# Side-chain changes in a minibinder for dTDP-4-dehydrorhamnose 3,5-epimerase

The target, a bacterial dTDP-4-dehydrorhamnose 3,5-epimerase: MSNVPGTSSAALTIGSMTVRPLDISGAFLLSSRSFTDERGAFFEVYREDLLTEVLGYAPKILQTNYSTSHSNVLRGIHGASVPPGLAKLVTCVRGLMLDFVIDIRTGSPTFGKWDMIVLNGHGASSVYVEEGLGHAFVALVDDTCVQYQLSELYRPQEVVTVHPLDPEIGLPLRLPTAPLMSDRDAAAPTLREAAELGLLPSYEACMALRATRTELTDGSGASARDASRRSAVMRARAAAHT

The starting binder, 73 residues long: MYVLEVEVMLKKVYFVSNDPFTKYDLKDMAFVIRALYLGPDRDDPTDLTPEEKKKKAKELIKEIEKILGLSLD

Predicted complex (target, then binder):
């Protein structure tokens, strides 16, 4: 553990990767030790065992996407309906970006709040965004490449968008020129409008989803088929009847 | 994990690395801090003039250099 200012006492390390929570519940900052020599660097980007320990259940990766953006491109705020939601592990592969996690879950104690993280292609760092949270970023240099590892396949009918320039959210996007946005993002409702229209995931649904996944993981953690499988079946049946 | 939490224009930003920060990281920090201070005044929560913002960005970058034991070229 480093004595550098701002080090979190809540950090957890497994292997060469470390995770700590951000201010928004369900958002996490991940970093990986870089193994550097004269050829370059090697580092891990994803460890299921680390995320399982922090989340209480094993996240799934069902789809991996890359985007490339020139400087001043703003993408977001993007989320998805819950259930099932869309968790994301966001990594800057190349370039420099401001990454935002926005709490768009109705009923959340941090509704409308956000975290801002700087990601770059050589920092070996990522942000995990749990189902129900919103995500946005602005590319600060050309050729910024972002990898998304996603917990669900893309389903356009489940997409939730919120206007990234919503003044009530107040993302600090003081760029030299107006950011370049897709038509969809530029047409998105404000957070208040989306809430009034019933478009946002609810905090209750998000917490219920998290609780269900944690119960199923506890019931299925054993590797032996005999006794452990019976215990897992018993727990799953009990959870289903409540 | 090395984390530097910095306040820029009344907003918290995280800089993070699992390795000690390098001159590359310092250059990225300086770039971001300048971008946040020196952008257009749209949605500006402060009464700072452009010259005051430039001065504050420079002072913050110098403070970070001191904390990290690094310098920009």
């Amino acid at each position: 553990m480093s004595n550098v200012p701002g080090t979190s006492s809540a950090a957890l390390t497994i292997g060469s990767m470390t995770v700590r929570p951000l201010d928004i519940s369900g958002a996490f900052l991940l970093s990986s030790r870089s193994f550097t020599d004269e050829r370059g660097a090697f580092f891990e980007v994803y460890r299921e065992d680390l995320l399982t320990e922090v989340l209480g259940y094993a996240p799934k990766i069902l789809q991996t996407n890359y985007s490339t953006s020139h400087s001043n491109v703003l993408r977001g705020i993007h989320g998805a309906s819950v259930p099932p939601g869309l968790a994301k592990l966001v990594t800057c592969v190349r370039g420099l970006m401001l990454d935002f996690v926005i709490d768009i879950r109705t009923g959340s104690p941090t509704f409308g709040k956000w975290d801002m993280i700087v990601l770059n292609g050589h920092g070996a760092s990522s942000v995990y965004v749990e189902e129900g949270l919103g995500h946005a970023f602005v590319a600060l240099v050309d050729d910024t490449c972002v990898q998304y590892q996603l917990s669900e396949l893309y389903r356009p009918q489940e997409v939730v968008t919120v206007h990234p320039l919503d003044p009530e959210i107040g993302l600090p996007l003081r760029l030299p020129t107006a950011p370049l946005m897709s038509d969809r993002d530029a047409a998105a409702p404000t957070l208040r409008e989306a809430a009034e229209l019933g478009l946002l995931p609810s905090y209750e649904a998000c917490m219920a989803l998290r609780a269900t996944r944690t119960e199923l993981t506890d019931g299925s953690g054993a590797s032996a088929r005999d006794a452990s499988r019976r215990s897992a079946v018993m727990r799953a049946r009990a959870a289903a009847h409540t | 994990m090395y984390v530097l939490e910095v306040e820029v224009m009344l907003k918290k930003v995280y800089f993070v690395s699992n390795d000690p920060f390098t001159k590359y990281d310092l250059k990225d920090m300086a770039f971001v801090i300048r971008a946040l201070y020196l952008g257009p005044d749209r949605d500006d929560p402060t009464d700072l003039t452009p010259e005051e913002k430039k001065k504050k960005a420079k002072e913050l970058i110098k403070e970070i250099e001191k904390i990290l034991g690094l310098s920009l070229d």

The binder's second strand pairs with the target's backbone at Met116 and Val118. Its first helix covers target Leu96, Leu98, Leu140 and Pro172, and the following loop meets target Arg174.

All structures and effects on binding here are computed predictions, not measurements. Each design is compared with the parent sequence, the best so far. Residues belong to the binder unless marked as the target's.

## V16K+R42N

Problem: Val16, in the second strand, rests on target Leu29; loop residue Arg42 grazes target Arg174. In the model, does V16K+R42N tighten or loosen the complex?

Solution: It loosens it greatly. No reliable pose emerges, so contacts cannot explain the loss.

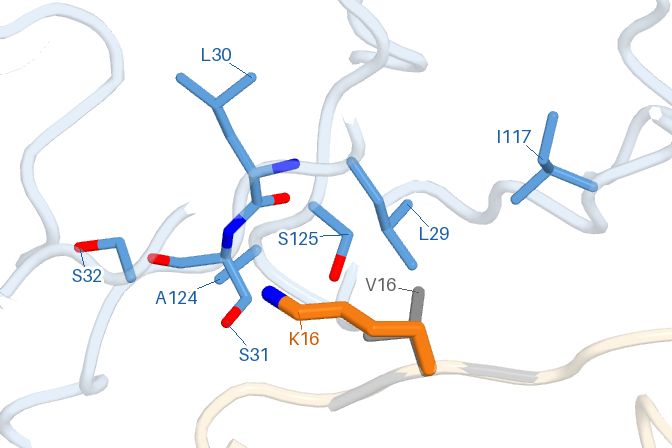
V16K laid onto the parent's pose near target Leu29 and Ser125, with the old side chain gray, the new orange and target residues blue. Each close-up shows one of several predicted models, with close polar atoms joined by dashes; the description keeps to bonds found in a majority of the models.

## M1Y+D19E

Problem: Terminal Met1 lies against target Thr18, Arg20 and Ser31; loop residue Asp19 brushes target Ser34. Is weaker binding predicted for M1Y+D19E?

Solution: No, comparable binding is predicted. Tyr1 and Glu19 hydrogen-bond to target Arg20 and Ser34 respectively, perhaps offsetting bonds lost by Tyr14 and Asn18.

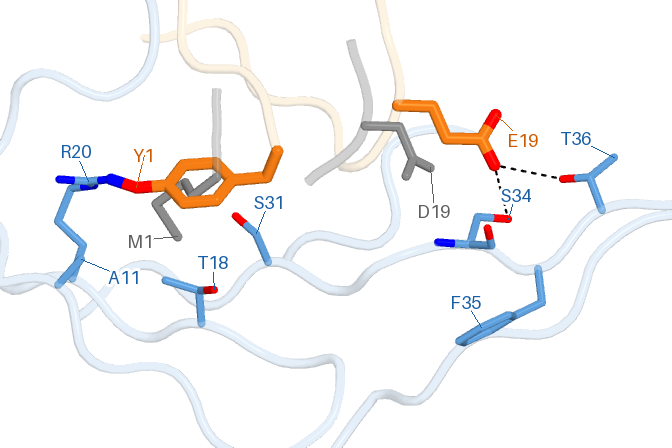
M1Y+D19E beside target Arg20 and Ser34.

## A35L+D41G

Problem: Ala35, in the first helix, hardly reaches target Arg174; loop residue Asp41 has no lasting contact. What is the predicted verdict on A35L+D41G?

Solution: Strongly beneficial, and this becomes the parent sequence. Leu35 packs against target Arg174 and Leu175, while Gly39's backbone bonds to that arginine. Leucine may fill a gap and glycine free the loop, but neither is tested alone.

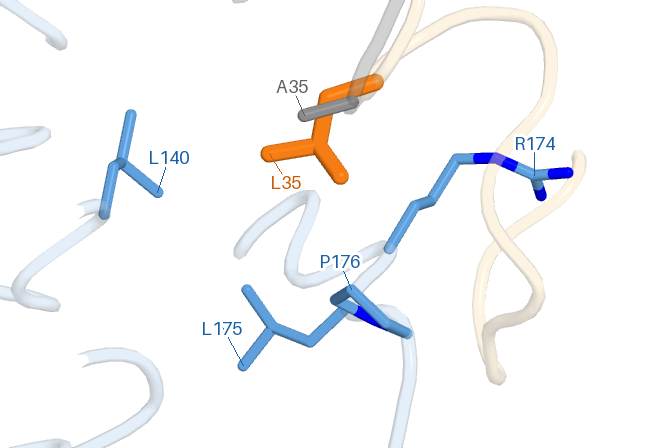
A35L beside target Leu140, Arg174 and Leu175.

## K11F+D43P

Problem: Lys11, in the second strand, touches target Trp114 and Pro172; loop residue Asp43 now only skims target Arg174. Does K11F+D43P raise predicted binding?

Solution: It does, and both changes carry forward. Phe11 keeps the same partners, Pro43 meets target Gly170, and the backbones of Tyr37, Gly41 and Pro43 bond to target Arg174. Phenylalanine plausibly suits its nonpolar neighbours, while proline may steady the loop.

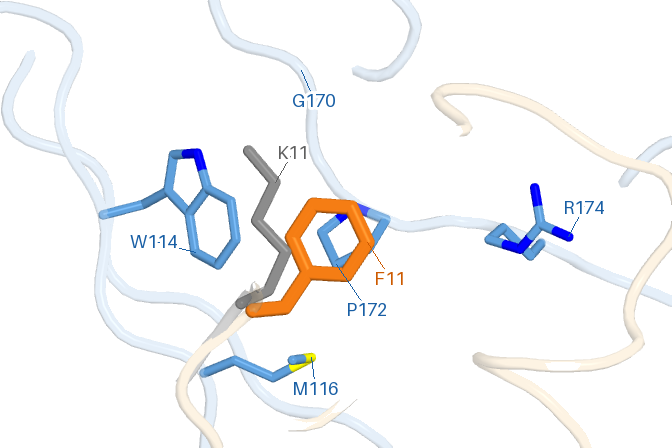
K11F beside target Trp114 and Pro172.

## V3Q+G39D

Problem: Val3, in the first strand, contacts target Leu29; loop residue Gly39 bonds to target Arg174. Is V3Q+G39D positive, negative or null for predicted affinity?

Solution: Strongly negative, most likely. Asp39 keeps the backbone bond. Gln3 hydrogen-bonds to target Arg20, which loses its salt bridge with Glu5, suggesting competition for that arginine.

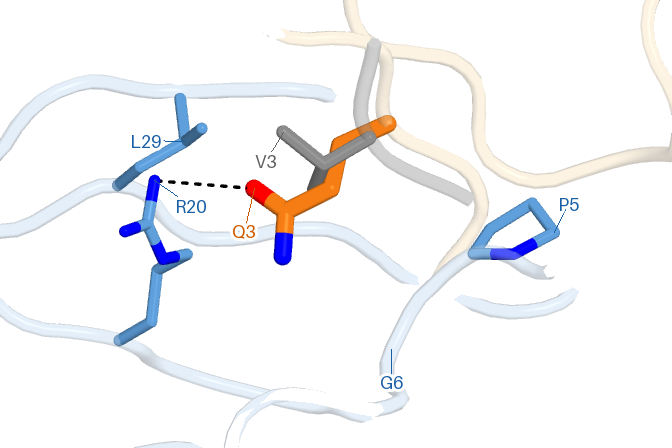
V3Q beside target Arg20 and Leu29.

## V13L+L36H

Problem: Strand residue Val13 touches target Met116; helix residue Leu36 sits against target Pro172. Does V13L+L36H tighten or loosen the modelled complex?

Solution: It loosens it sharply. Leu13 additionally reaches target Val118, and His36 reaches target Leu98 and Met116, but Val32 loses target Leu98. A polar ring may suit this greasy patch poorly, or the larger residues may crowd it.

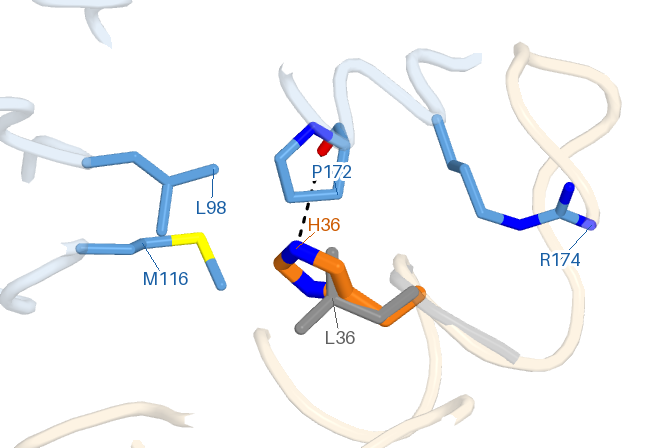
L36H among target Leu98, Met116 and Pro172.

## L36Q+E63A

Problem: Leu36 touches target Pro172 and bonds through its backbone to target Arg174; Glu63, in the second helix, has no stable target partner. Would one expect L36Q+E63A to bind less well?

Solution: Yes, much weaker binding is predicted. Gln36 keeps the backbone bond but loses the proline contact, so forfeited hydrophobic packing is the likelier cause.

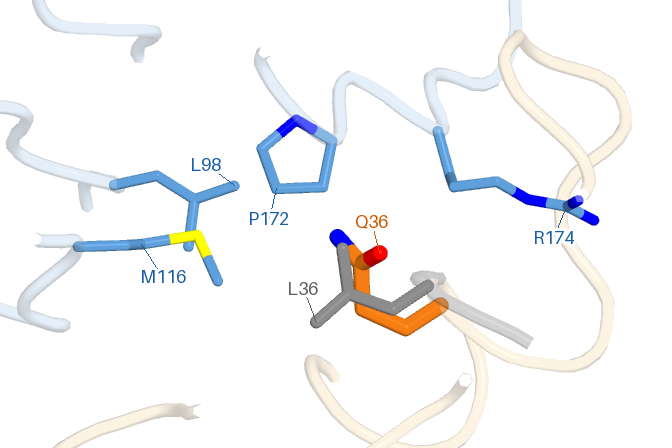
L36Q near target Pro172 and Arg174.

## P43Y+E63S

Problem: Pro43 touches target Gly170 and bonds to target Arg174; Glu63 makes no lasting contact. What is the computed verdict on P43Y+E63S?

Solution: Detrimental. Tyr43 still meets target Gly170, but both it and Gly41 lose their backbone bonds to the arginine. Proline's rigidity probably helps align this loop.

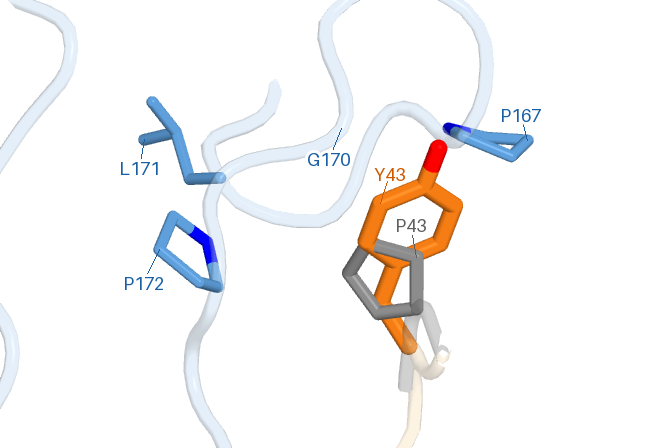
P43Y beside target Gly170 and Pro172.

## D28L+L36E

Problem: In the first helix, Asp28 touches target Leu96 and hydrogen-bonds to target Asn120, while Leu36 covers target Pro172. Does D28L+L36E raise predicted binding?

Solution: It doesn't; it lowers it greatly. Both positions keep their neighbours, but Leu28 cannot make the side-chain hydrogen bond, and Glu36 brings charge to a nonpolar patch. Either could be costly.

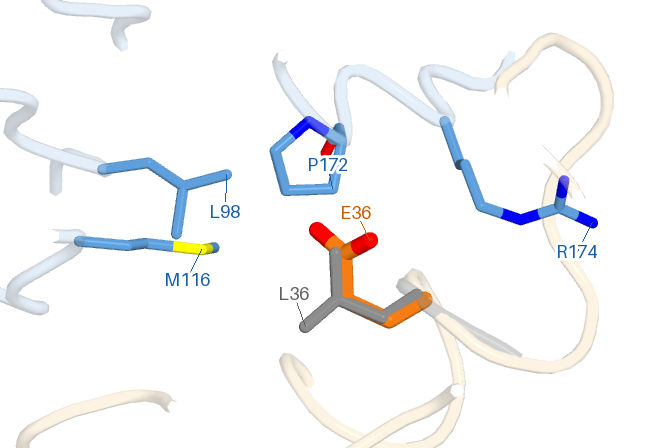
L36E among target Leu98, Met116 and Pro172.

## M1T+P40I

Problem: Met1 spans target Thr18, Arg20 and Leu29 through Ser31; loop residue Pro40 rests on target Leu175 and Pro176. How does M1T+P40I rate for predicted affinity?

Solution: Null, most likely. Thr1 disengages, while Ile40 gains a backbone bond with target Leu175 and touches target Pro176 and Thr177. Gain and loss may cancel.

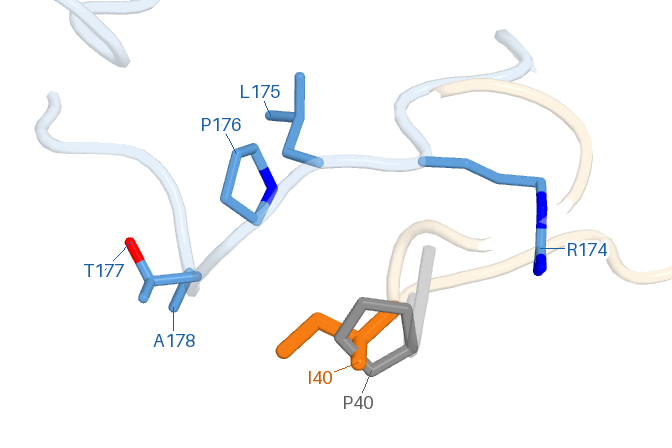
P40I beside target Leu175, Pro176 and Thr177.

## M1N+K53E

Problem: Met1 lies on the target's strands around Arg20; Lys53, in the second helix, sits near the likewise positive target Arg174. Does M1N+K53E tighten or loosen the modelled complex?

Solution: It loosens it. Glu53 scarcely reaches target Arg174, Asn1 holds no contact, and Glu5 loses its salt bridge. These losses seem to outweigh any relief from repulsion.

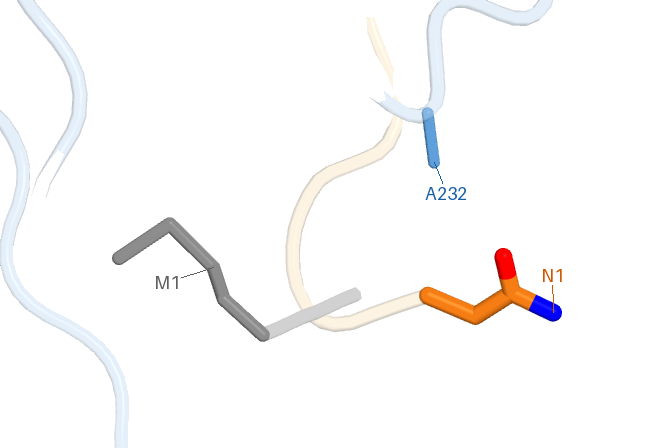
M1N with target Ala232, the old binder laid onto the new pose.

## G39Y+E63L

Problem: Gly39's backbone bonds to target Arg174; Glu63 lacks a steady target partner. Is G39Y+E63L expected to bind less well than the parent sequence?

Solution: Yes, weaker binding is predicted. Tyr39 adds packing with target Leu175 and Pro176, but Leu36 leaves target Pro172 and Tyr37 loses its bond to the arginine. The turn may need glycine's flexibility, which would also fit the G39D design.

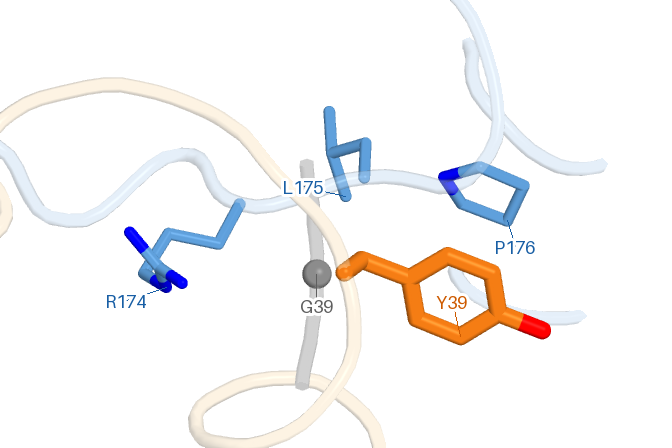
G39Y beside target Arg174, Leu175 and Pro176.

## F11K+Y14R

Problem: Phe11 touches target Trp114 and Pro172. Tyr14, on the same strand, contacts target Leu22, Leu29 and Ile117 and bonds to target Asp23, Met116 and Val118. What is the predicted verdict on F11K+Y14R?

Solution: Severely detrimental. Lys11 loses the proline contact. Arg14 forms salt bridges with target Asp23 and Asp115, but approaches target Arg20 and loses the backbone bond to target Met116. Charge pairing apparently cannot replace the aromatic packing.

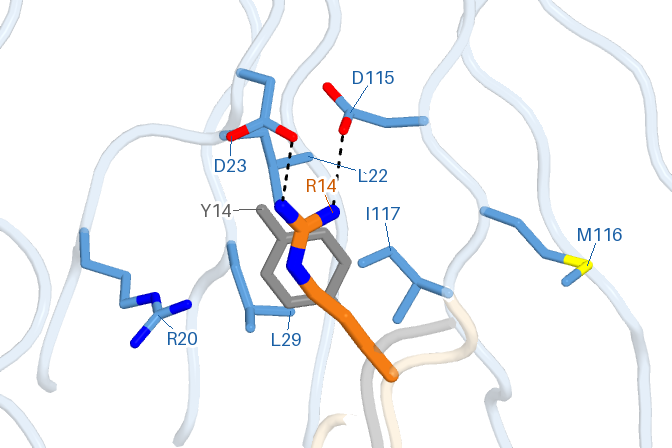
Y14R among target Arg20, Asp23 and Asp115.

## M1N+S17W

Problem: Met1 packs around target Arg20 and Leu30; strand residue Ser17 lightly touches target Ser31 and Ser125. Does M1N+S17W raise computed binding?

Solution: It doesn't; it lowers it. Asn1 only grazes the target, and Trp17 finds no stable partner. Lost methionine packing may contribute, although the M1T design absorbs that loss.

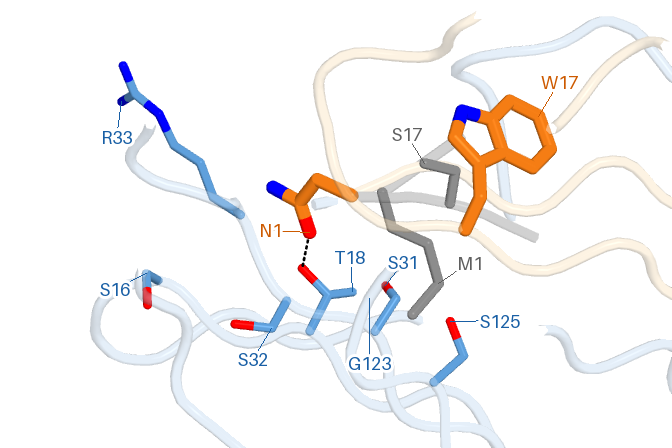
M1N+S17W near target Thr18, Ser31 and Ser125.

## V16N+Y24L

Problem: Val16 now rests on target Ser125; Tyr24, in the first helix, brushes target His122. Is V16N+Y24L positive, negative or null for predicted affinity?

Solution: Null, most likely. Asn16 hydrogen-bonds to target Leu30, Ser31, Val118 and Ser125, and Leu24 settles against the histidine, while Met1 sheds contacts. The new bonds may merely repay the cost of stripping water from asparagine.

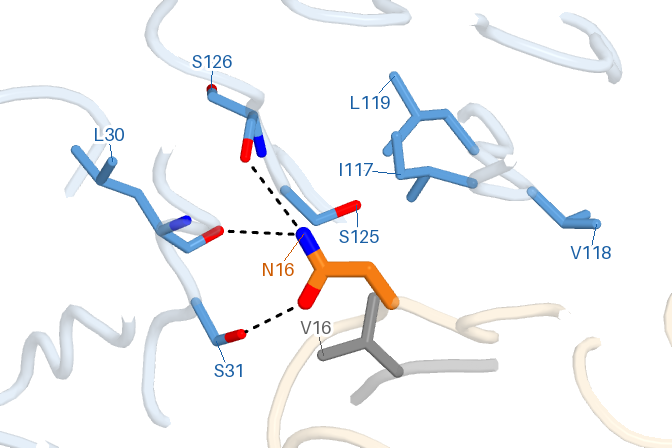
V16N among target Leu30, Ser31, Val118 and Ser125.

## F11Y+Y14R

Problem: Phe11 lies against target Trp114 and Pro172; Tyr14 pairs with target Met116 and Val118. Does F11Y+Y14R tighten or loosen the modelled complex?

Solution: It loosens it. Tyr11 keeps both contacts, while Arg14 again nears target Arg20 and loses a backbone bond. The drop is smaller than with F11K+Y14R, which differs only at position 11, supporting an aromatic ring there.

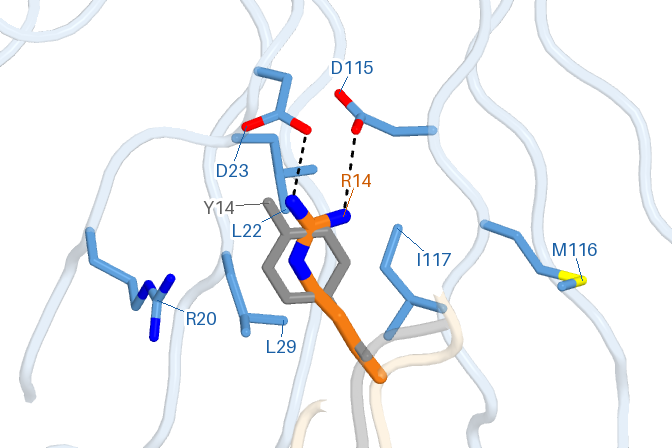
Y14R among target Arg20, Leu22 and Ile117.

## N18G+T22N

Problem: In the loop after the second strand, Asn18 touches target Ser32, while Thr22 has no regular contact. Would one expect N18G+T22N to bind less well?

Solution: No; one would expect better binding, and both changes are kept. Gly18 forms a backbone bond with target Gly123, and Val16 gains one with target Ser125; Asn22 stays unengaged. Glycine may let the loop approach more closely, though its effect is not isolated.

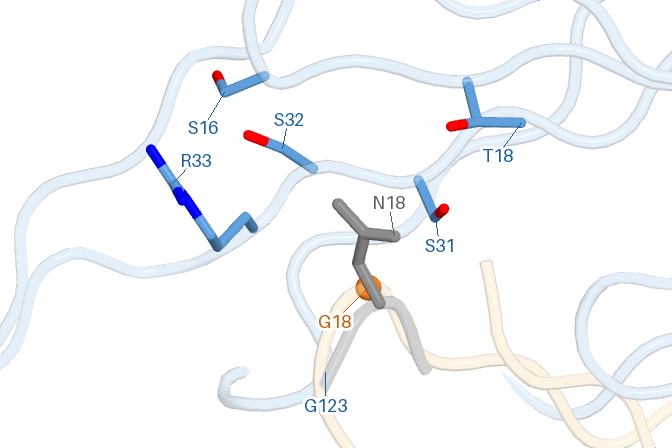
N18G near target Ser32 and Gly123.

## What this target wants

The best design carries A35L+D41G, K11F+D43P and N18G+T22N, and is predicted to bind far better than the start, with a confidently modelled interface.

Its sequence: MYVLEVEVMLFKVYFVSGDPFNKYDLKDMAFVIRLLYLGPGRPDPTDLTPEEKKKKAKELIKEIEKILGLSLD

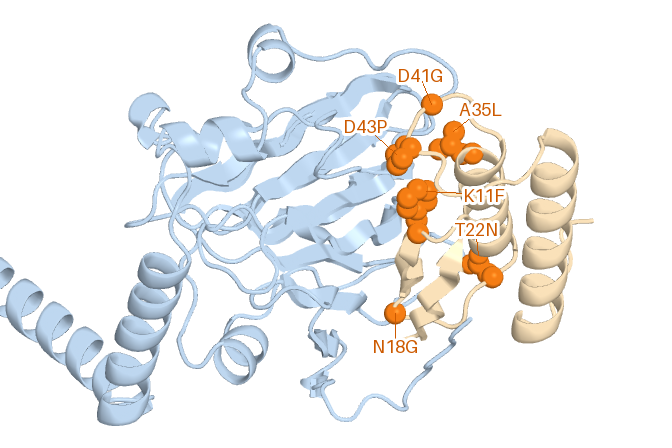
The final complex, with the target pale blue, the binder pale orange and side chains that differ from the start as orange spheres.

The predictions favor a strand paired with target Met116 and Val118, carrying an aromatic residue at 11 and tyrosine at 14. On the first helix they favor nonpolar Phe31, Val32, Leu35 and Leu36, with Asp28 bonding at the edge. Gly39, Gly41 and Pro43 appear to present the loop's backbone to target Arg174, as Gly18 does to target Gly123. Positions 1, 16 and 40 accept some substitutions, at least alongside other changes.

The predictions disfavor designs with polar or charged residues at 36, arginine at 14, replacements for Gly39, or a broken salt bridge between Glu5 and target Arg20. Extra contacts alone do not ensure better predicted binding, especially when existing packing or backbone bonds are lost.